Shaping a nanobody to a hydrophobic patch on RecA

Oily side chains are easy to bury, but polar groups among them need partners to replace the water they lose. This site on the recombinase RecA from Nitrososphaerota posed both problems, with leucines, a valine and a phenylalanine lying beside a glutamine and a lysine. All structures and effects described here were computed, not measured.

Target sequence: MVLFKNHDNSSKAEIILNLQNILAQNKINSVLYSDSFLKAGFIAKLVEDLKMDVLYLDLDLLYSGYLVSGMLKIPHNLTLFQPTSELLNEMMTKILVNLSTKKSVIIIDSLNGLFNMLNKKKEIGKIVNSYVMLLASIAHSTNSYIVIANMVRFKKEEGWVLSPTGKRLIEAKNGEKILLEKNDQGIILNFLDKNEKFIIPSDSIPL

Starting nanobody: DVQLVESGGGLVQPGGSLRLSCAASESPIAFYPMAWYRQGPGEQRELVAVINSNGSTNYADSVKGRFTISRDNAKNMVYLLMSNLRPEDTAVYYCNRLSPGPWGQGTQVTVSS

Here is the predicted structure of the unmutated complex.
């Protein structure tokens, strides 16, 4: 469980039109969401704006539906990976080789999906943590980026909390935490550790 | 690199059926989504059906209820069963890993009265 608190003296949120430089190098970029449509919109905009190859671990399977519906165009820089629990190691090996040889962005969509896929395994937290830490290490060694989508929910007395299965991984990583929120103008990117907010206008989001 | 060979196309009358096959080699397909695309005369290539690695499927509205995508990971095969074919289904059909390549030669489907 993680409580997200902001000091209320922050500056006004800035409009951001291009996410190409939004990701932090040498950190795990944790995207925190409570609404799957906000997550999908943010990731779609991010992939559209990135100028590098994207390796996309697609566990929630929402993105493929948007492509077939025609709501999204198929990005030229995107490779989707959809393992079963039996094939996870083989797929991870292929991703790690790619990250070690070419500057890329690895997106895990989502950490909750990864836990759900491995729900029958002993010590699932250690397994997931090992995969994430290995991916992060290899990504950082080649100036690549790592993005992990994490579901959160608001509890009245505790604020925003992570799902029980994802809690330890985020707290151990000293990552960049980006909480997704929505207003009438678009998607708000709330950088919790920096007390900074940006707004992606609704008309710039491909969904 | 994966190599994809499409087959099963042909000439068929409206209302007819065809089953397309996609044989993958040089790389397994098991942990990728797989898709069928089509490109009609003078048109851009469009996505018509997706099958995710877990077997769940998604279809473009224009083919929903008439086309069925399936996969056999052990044989490294993807299929498209097309029923109640219409003249506007006339196209070259391609399979792919729901990504911008590589493309095979495709298989021509012609629906003609």
């Amino acid at each position: 469980m993680v409580l997200f608190k902001n000091h209320d003296n922050s500056s006004k949120a800035e409009i951001i039109l291009n996410l190409q430089n939004i990701l932090a190098q040498n950190k795990i970029n944790s995207v925190l969401y409570s609404d799957s449509f906000l997550k999908a919109g943010f990731i779609a905009k991010l992939v559209e704006d990135l100028k590098m190859d994207v390796l996309y671990l697609d566990l929630d399977l929402l993105y493929s539906g948007y492509l077939v519906s025609g709501m999204l165009k198929i990005p030229h820089n995107l490779t989707l990976f959809q393992p079963t629990s039996e094939l996870l190691n083989e797929m991870m090996t292929k991703i790690l080789v790619n990250l070690s040889t070419k500057k890329s962005v690895i997106i895990i969509d989502s950490l909750n999906g990864l836990f759900n896929m491995l729900n029958k395994k002993k010590e699932i937290g250690k397994i997931v943590n090992s995969y994430v830490m290995l991916l992060a290490s290899i990504a950082h060694s080649t100036n690549s980026y790592i993005v992990i989508a994490n579901m959160v929910r608001f509890k009245k007395e505790e604020g925003w909390v992570l799902s029980p299965t994802g809690k330890r991984l985020i707290e151990a990583k000293n990552g960049e935490k980006i909480l997704l929120e929505k207003n009438d103008q678009g998607i708000i990117l709330n950088f919790l550790d920096k007390n900074e907010k940006f707004i992606i206008p609704s008309d710039s989001i491909p969904l | 690199d994966v190599q994809l060979v499409e087959s099963g196309g042909g000439l068929v009358q409206p209302g007819g059926s065809l089953r397309l096959s996609c044989a993958a080699s040089e790389s397994p397909i098991a942990f990728y989504p797989m898709a069928w695309y089509r490109q009609g005369p003078g048109e851009q290539r469009e996505l018509v059906a997706v099958i995710n690695s877990n077997g769940s499927t998604n279809y473009a509205d224009s083919v929903k209820g008439r086309f069925t995508i399936s996969r056999d990971n052990a044989k490294n095969m993807v299929y498209l069963l097309m029923s109640n074919l219409r003249p506007e289904d006339t196209a070259v059909y391609y399979c792919n890993r729901l990504s911008p390549g590589p493309w095979g030669q495709g298989t021509q489907v012609t629906v003609s009265s």

Numbering is sequential along each chain, not by antibody convention. Mutated residues belong to the nanobody and the residues they touch to RecA. Each mutant was made from, and compared with, the reference, the best design up to that point.

Asn58Lys/Tyr59Phe changed two CDR2 residues, the asparagine resting on target Val68 and the tyrosine only grazing it. The mutant was predicted to be strongly deleterious and had no reliable binding pose. A charge beside the valine may have been costly, but the mutations were not tested apart.

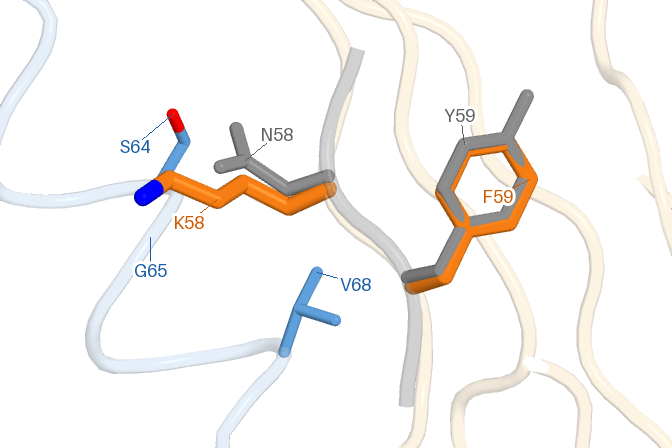
Asn58Lys/Tyr59Phe overlaid on the reference pose near Ser64, Gly65 and Val68, with old side chains gray, new ones orange and target residues blue. The close-ups each come from a single predicted structure, whose polar contacts are dashed; a bond that most other predictions lack is treated as absent in the text.

In Asn52Asp/Ser99Leu, CDR2 lost an amide that hydrogen-bonded to target Ser64 and Gln82, and CDR3 a serine that brushed Leu78. This pair underperformed in silico, with no dependable pose. Aspartate cannot donate a side-chain hydrogen bond, which is one possible explanation.

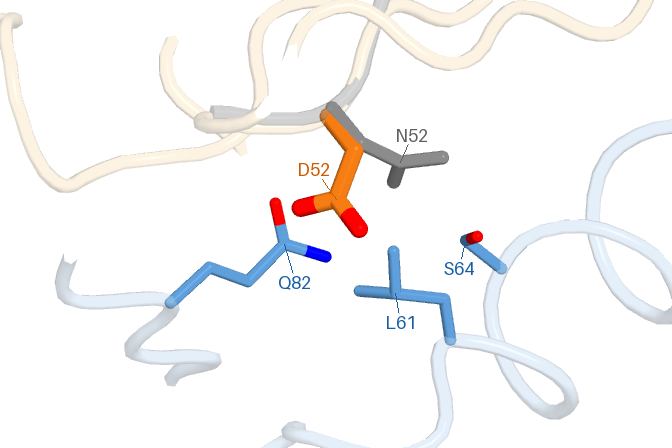
Asn52Asp overlaid on the reference pose near target Leu61, Ser64 and Gln82.

Asn58Ser/Leu98Phe altered the contact with Val68 and a CDR3 leucine lying against target Ser64 and Leu67. The predicted effect was strongly deleterious, and the complex could not be modelled with confidence. The rigid ring may not have fitted the leucine's place.

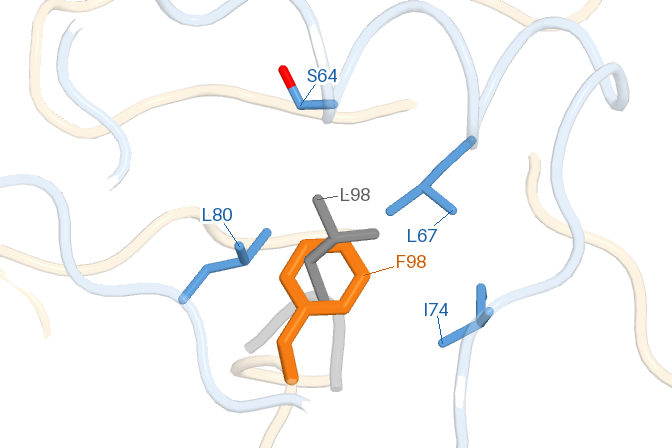
Leu98Phe overlaid on the reference pose beside target Ser64, Leu67, Ile74 and Leu80.

Ser27Asp/Val50Ser replaced a CDR1 serine just within reach of target Lys94 and a CDR2 valine packed against Val68. It outperformed the starting design in silico and became the reference. Asp27 formed a salt bridge with Lys94, while Ser50 largely withdrew from Val68. Nanobody Leu98 picked up that valine, and framework Tyr37 and Leu47 lost their packing. The charge pair seemed the likelier source of the gain, though it was not isolated.

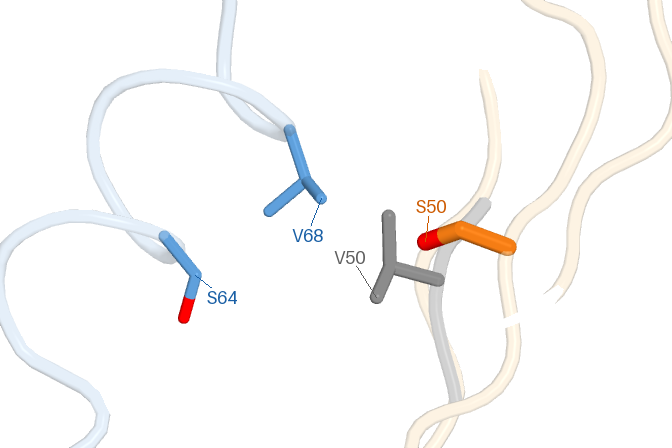
Val50Ser with target Ser64 and Val68.

Phe31Trp/Tyr32Ile changed both CDR1 aromatics. Phe31 lay against target Phe81, Pro83, Glu90 and Met91 and shared a backbone hydrogen bond with Gln82, while Tyr32 also met Phe81. The mutant underperformed badly in silico. No credible pose emerged, perhaps because the rings' fit around Phe81 was lost.

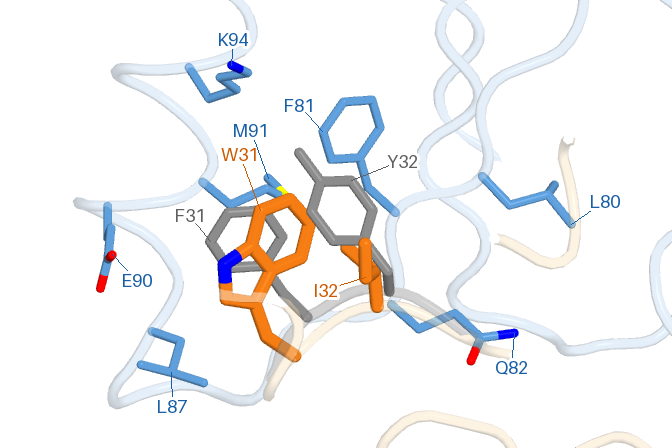
Phe31Trp/Tyr32Ile overlaid on the reference pose near target Phe81, Gln82, Leu87, Glu90 and Met91.

Tyr32Phe removed only the hydroxyl from the ring beside target Phe81. It was predicted to be strongly deleterious. Phe32 still reached Phe81 and added Thr79, so the contacts did not explain the loss.

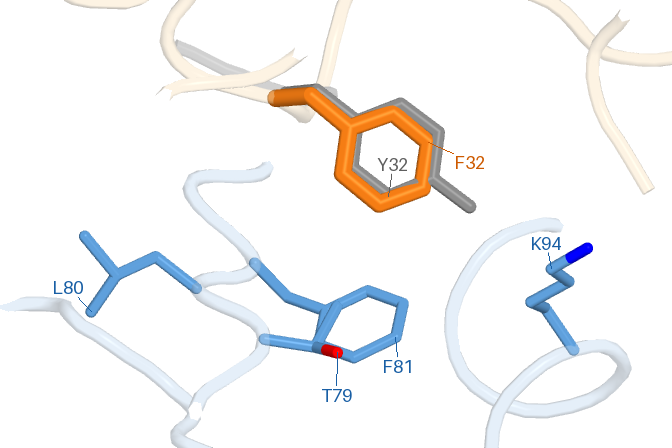
Tyr32Phe among target Thr79, Leu80, Phe81 and Lys94.

Phe31His/Ser53Leu exchanged the ring lying on Phe81 and Met91, along with a CDR2 serine hydrogen-bonded to target Gln82. It fell far below the reference in silico, without a trustworthy pose. Histidine may have been too polar for that surface, and leucine had no hydroxyl to offer.

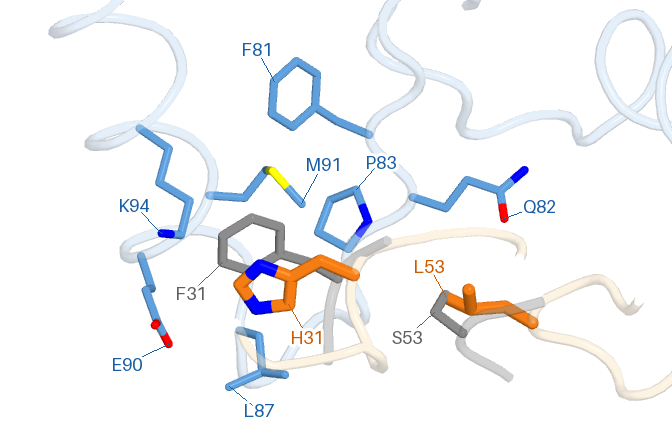
Phe31His/Ser53Leu with target Phe81, Gln82, Pro83 and Met91.

Pro33Ser/Ser99Pro took out a CDR1 proline resting on target Leu80 and Gln82, and the CDR3 serine that skimmed Ile74 and Leu78. The pair was predicted to be beneficial and was carried forward. Pro99 nestled among Leu67, Ile74, Pro75, Leu78 and Leu80, and Ser33 hydrogen-bonded to Gln82. Nanobody Arg97 gained hydrogen bonds to Thr79 and the Leu78 backbone, while Asn52 and Ser53 each lost one to Gln82. Filling the hydrophobic hollow with a compact ring probably helped.

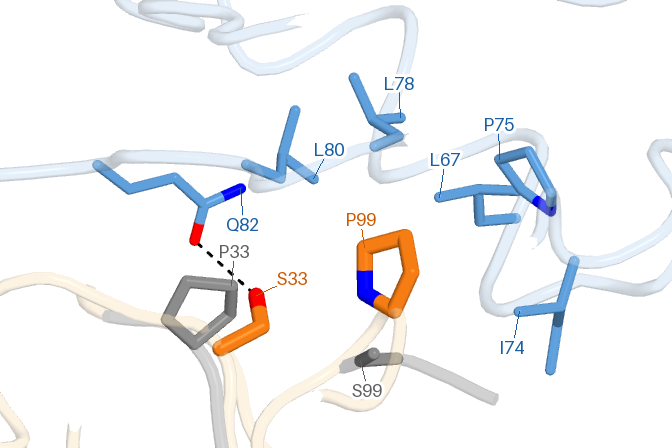
Pro33Ser/Ser99Pro with target Leu67, Ile74, Pro75, Leu78, Leu80 and Gln82.

Asn54Asp/Asn58His replaced two CDR2 amides, one at the fringe of target Leu61 and the other on Val68. The prediction was strongly deleterious. With no reliable pose, the cause remained unclear.

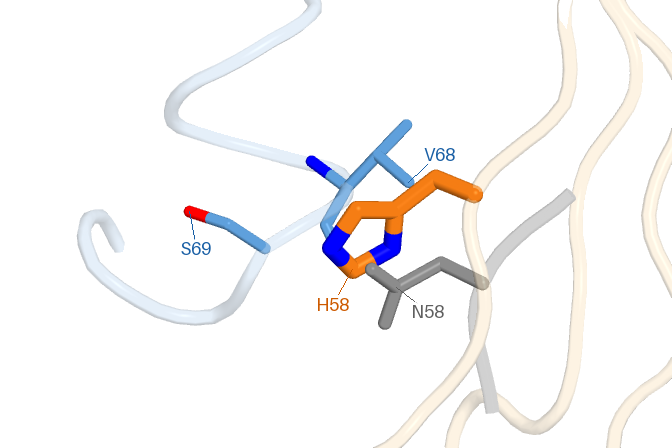
Asn58His beside target Val68 and Ser69.

Ala30Asn/Asn58Trp enlarged a CDR1 alanine loosely touching target Gln82, Pro83, Thr84 and Leu87, and the asparagine on Val68. It was predicted to be neutral, and the reference stood. Asn30 settled on Leu87, and Trp58 spread over Val68, Ser69 and Gly70, hydrogen-bonding to the Ser69 backbone. Position 58 apparently had room for bulk, but more contact brought no net gain.

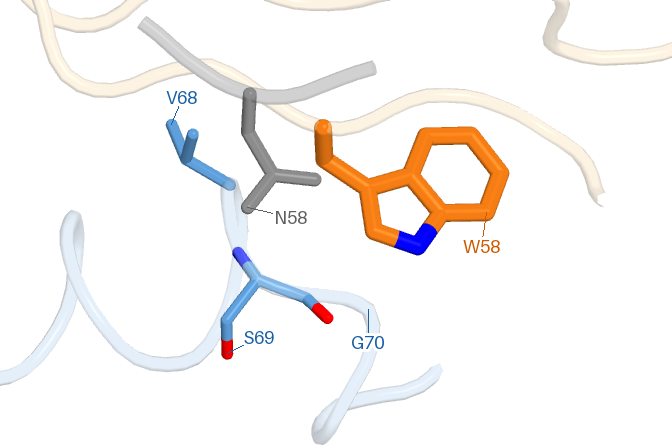
Asn58Trp with target Val68, Ser69 and Gly70.

Pro28Ile/Ser53Thr changed a CDR1 proline near target Glu90 and the serine bonded to the Gln82 backbone. The mutant underperformed by a wide margin in silico, and its pose was uncertain. Threonine's methyl may have crowded Gln82, or CDR1 may have needed the proline's rigidity.

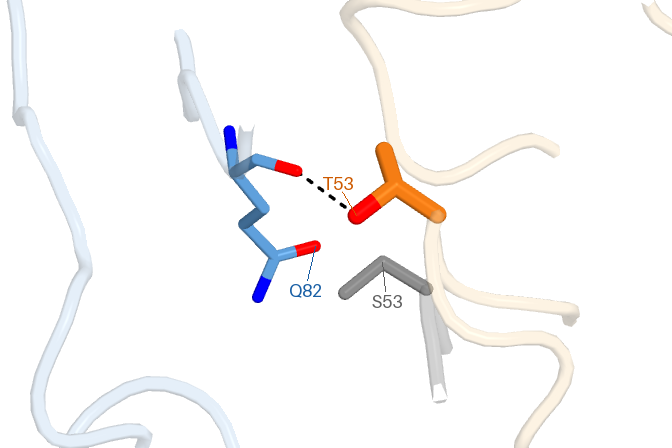
Ser53Thr beside target Gln82.

Ser53Thr/Pro99Ser combined the same change at Gln82 with removal of the proline among target Leu67, Ile74 and Leu78. It was predicted to be strongly deleterious and gave no convincing pose. Emptying the hollow was a plausible cause, but both mutants carrying Thr53 had fared poorly.

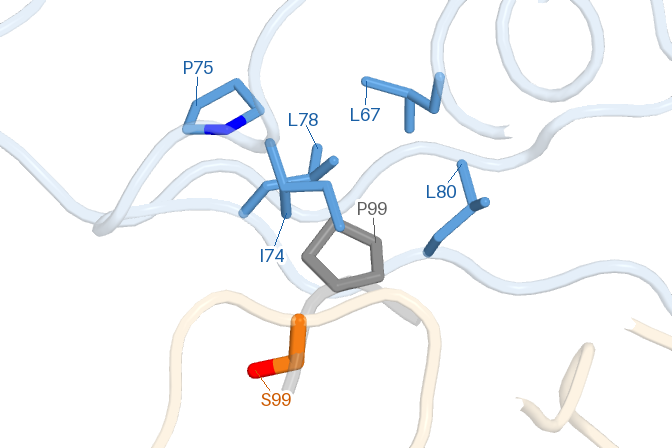
Pro99Ser with target Leu67, Ile74, Pro75, Leu78 and Leu80.

Ser33Ile/Ser50Met replaced one serine hydrogen-bonded to target Gln82 and another in marginal contact with Val68. The mutant outperformed the reference in silico and took its place. Ile33 spanned Ser64, Val68, Leu80 and Gln82, and Met50 packed on Val68. Nanobody Asn52 and Ser53 regained hydrogen bonds to Gln82, although Ser53 and Arg97 each lost one to the target backbone. Covering more nonpolar surface while keeping the glutamine paired likely accounted for the gain.

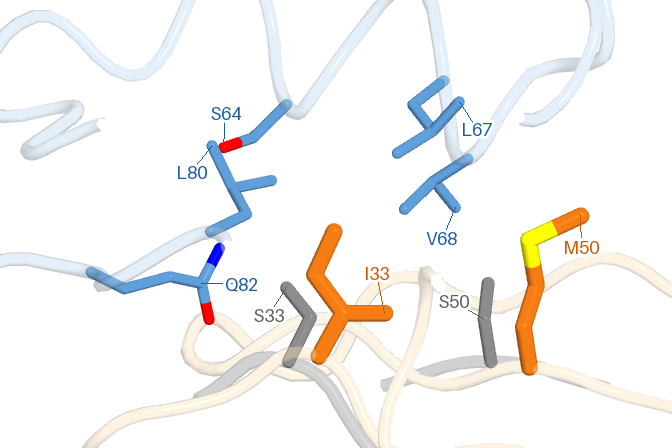
Ser33Ile/Ser50Met with target Ser64, Leu67, Val68, Leu80 and Gln82.

Met50Val swapped the methionine on target Val68 for the original residue. This single mutation was predicted to be beneficial and gave the new reference. Val50 touched the same partner, so the contacts alone offered no explanation; a shorter, stiffer side chain may have cost less to immobilize.

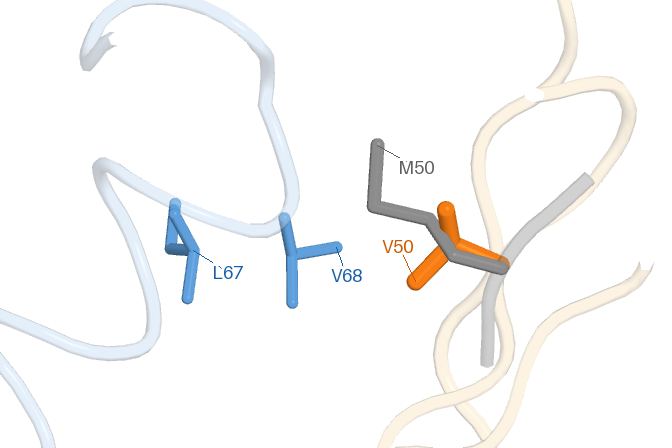
Met50Val beside target Leu67 and Val68.

Asn52Arg/Asn58Asp put charges on two residues flanking target Val68. Asn52 had been hydrogen-bonded to Gln82, and Asn58 by then to the Val68 and Ser69 backbone. The predicted effect was neutral, so neither mutation was kept. Both new residues still packed on Val68 but lacked those bonds. A new bond from nanobody Ser53 to the Gln82 backbone may have partly compensated.

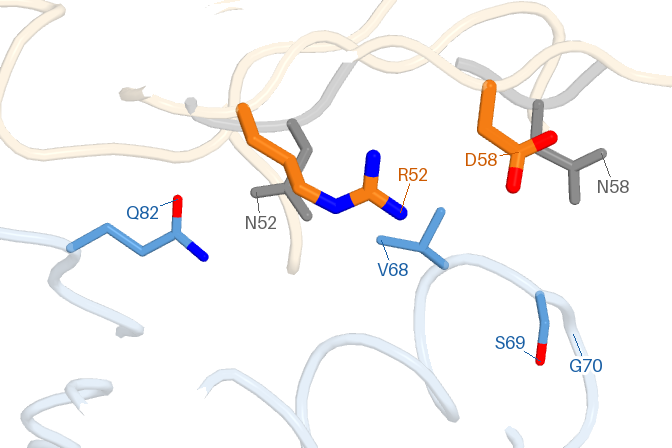
Asn52Arg/Asn58Asp with target Val68, Ser69, Gly70 and Gln82.

Pro99Val/Pro100Trp replaced two CDR3 prolines, the first seated against target Leu67, Ile74, Pro75 and Leu78, the second just brushing Ile74. It underperformed severely in silico. Trp100 reached Ile74 and His76, but Val99 had almost left the hollow, and nanobody Arg97 lost its packing on Thr79. The prolines may have held the loop in a shape that fitted.

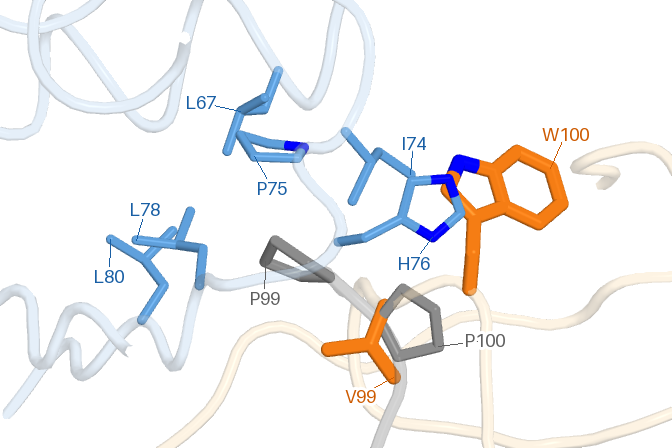
Pro99Val/Pro100Trp with target Leu67, Ile74, Pro75, His76, Leu78 and Leu80.

The best design overall was the Met50Val mutant, which differed from the start by Ser27Asp/Pro33Ile/Ser99Pro. It far outperformed the starting nanobody in silico, and its interface was modelled with confidence.

Final nanobody: DVQLVESGGGLVQPGGSLRLSCAASEDPIAFYIMAWYRQGPGEQRELVAVINSNGSTNYADSVKGRFTISRDNAKNMVYLLMSNLRPEDTAVYYCNRLPPGPWGQGTQVTVSS

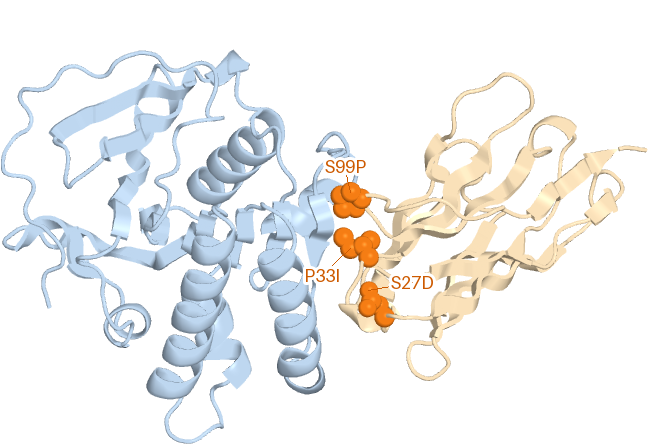
The final complex, with the target pale blue, the nanobody pale orange and side chains that differ from the start as orange spheres.

The predictions favored compact hydrophobic side chains on this site's nonpolar surface: nanobody Pro99, with Leu98 beside it, at target Leu67 and Ile74; Ile33 across Val68 and Leu80; and valine over methionine at position 50. They also favored keeping nanobody Phe31 and Tyr32 against target Phe81, a small serine at 53 to hydrogen-bond with Gln82, and an acid at 27 facing Lys94. Nanobody Asn52 and Asn58 made useful-looking hydrogen bonds, though some replacements were tolerated. Most of these preferences came from paired mutations and remain inferences. By the same predictions, a designer should avoid removing the Tyr32 hydroxyl, be wary of replacing Phe31 or Pro99 or enlarging Ser53, and not expect extra bulk at the rim to help by itself.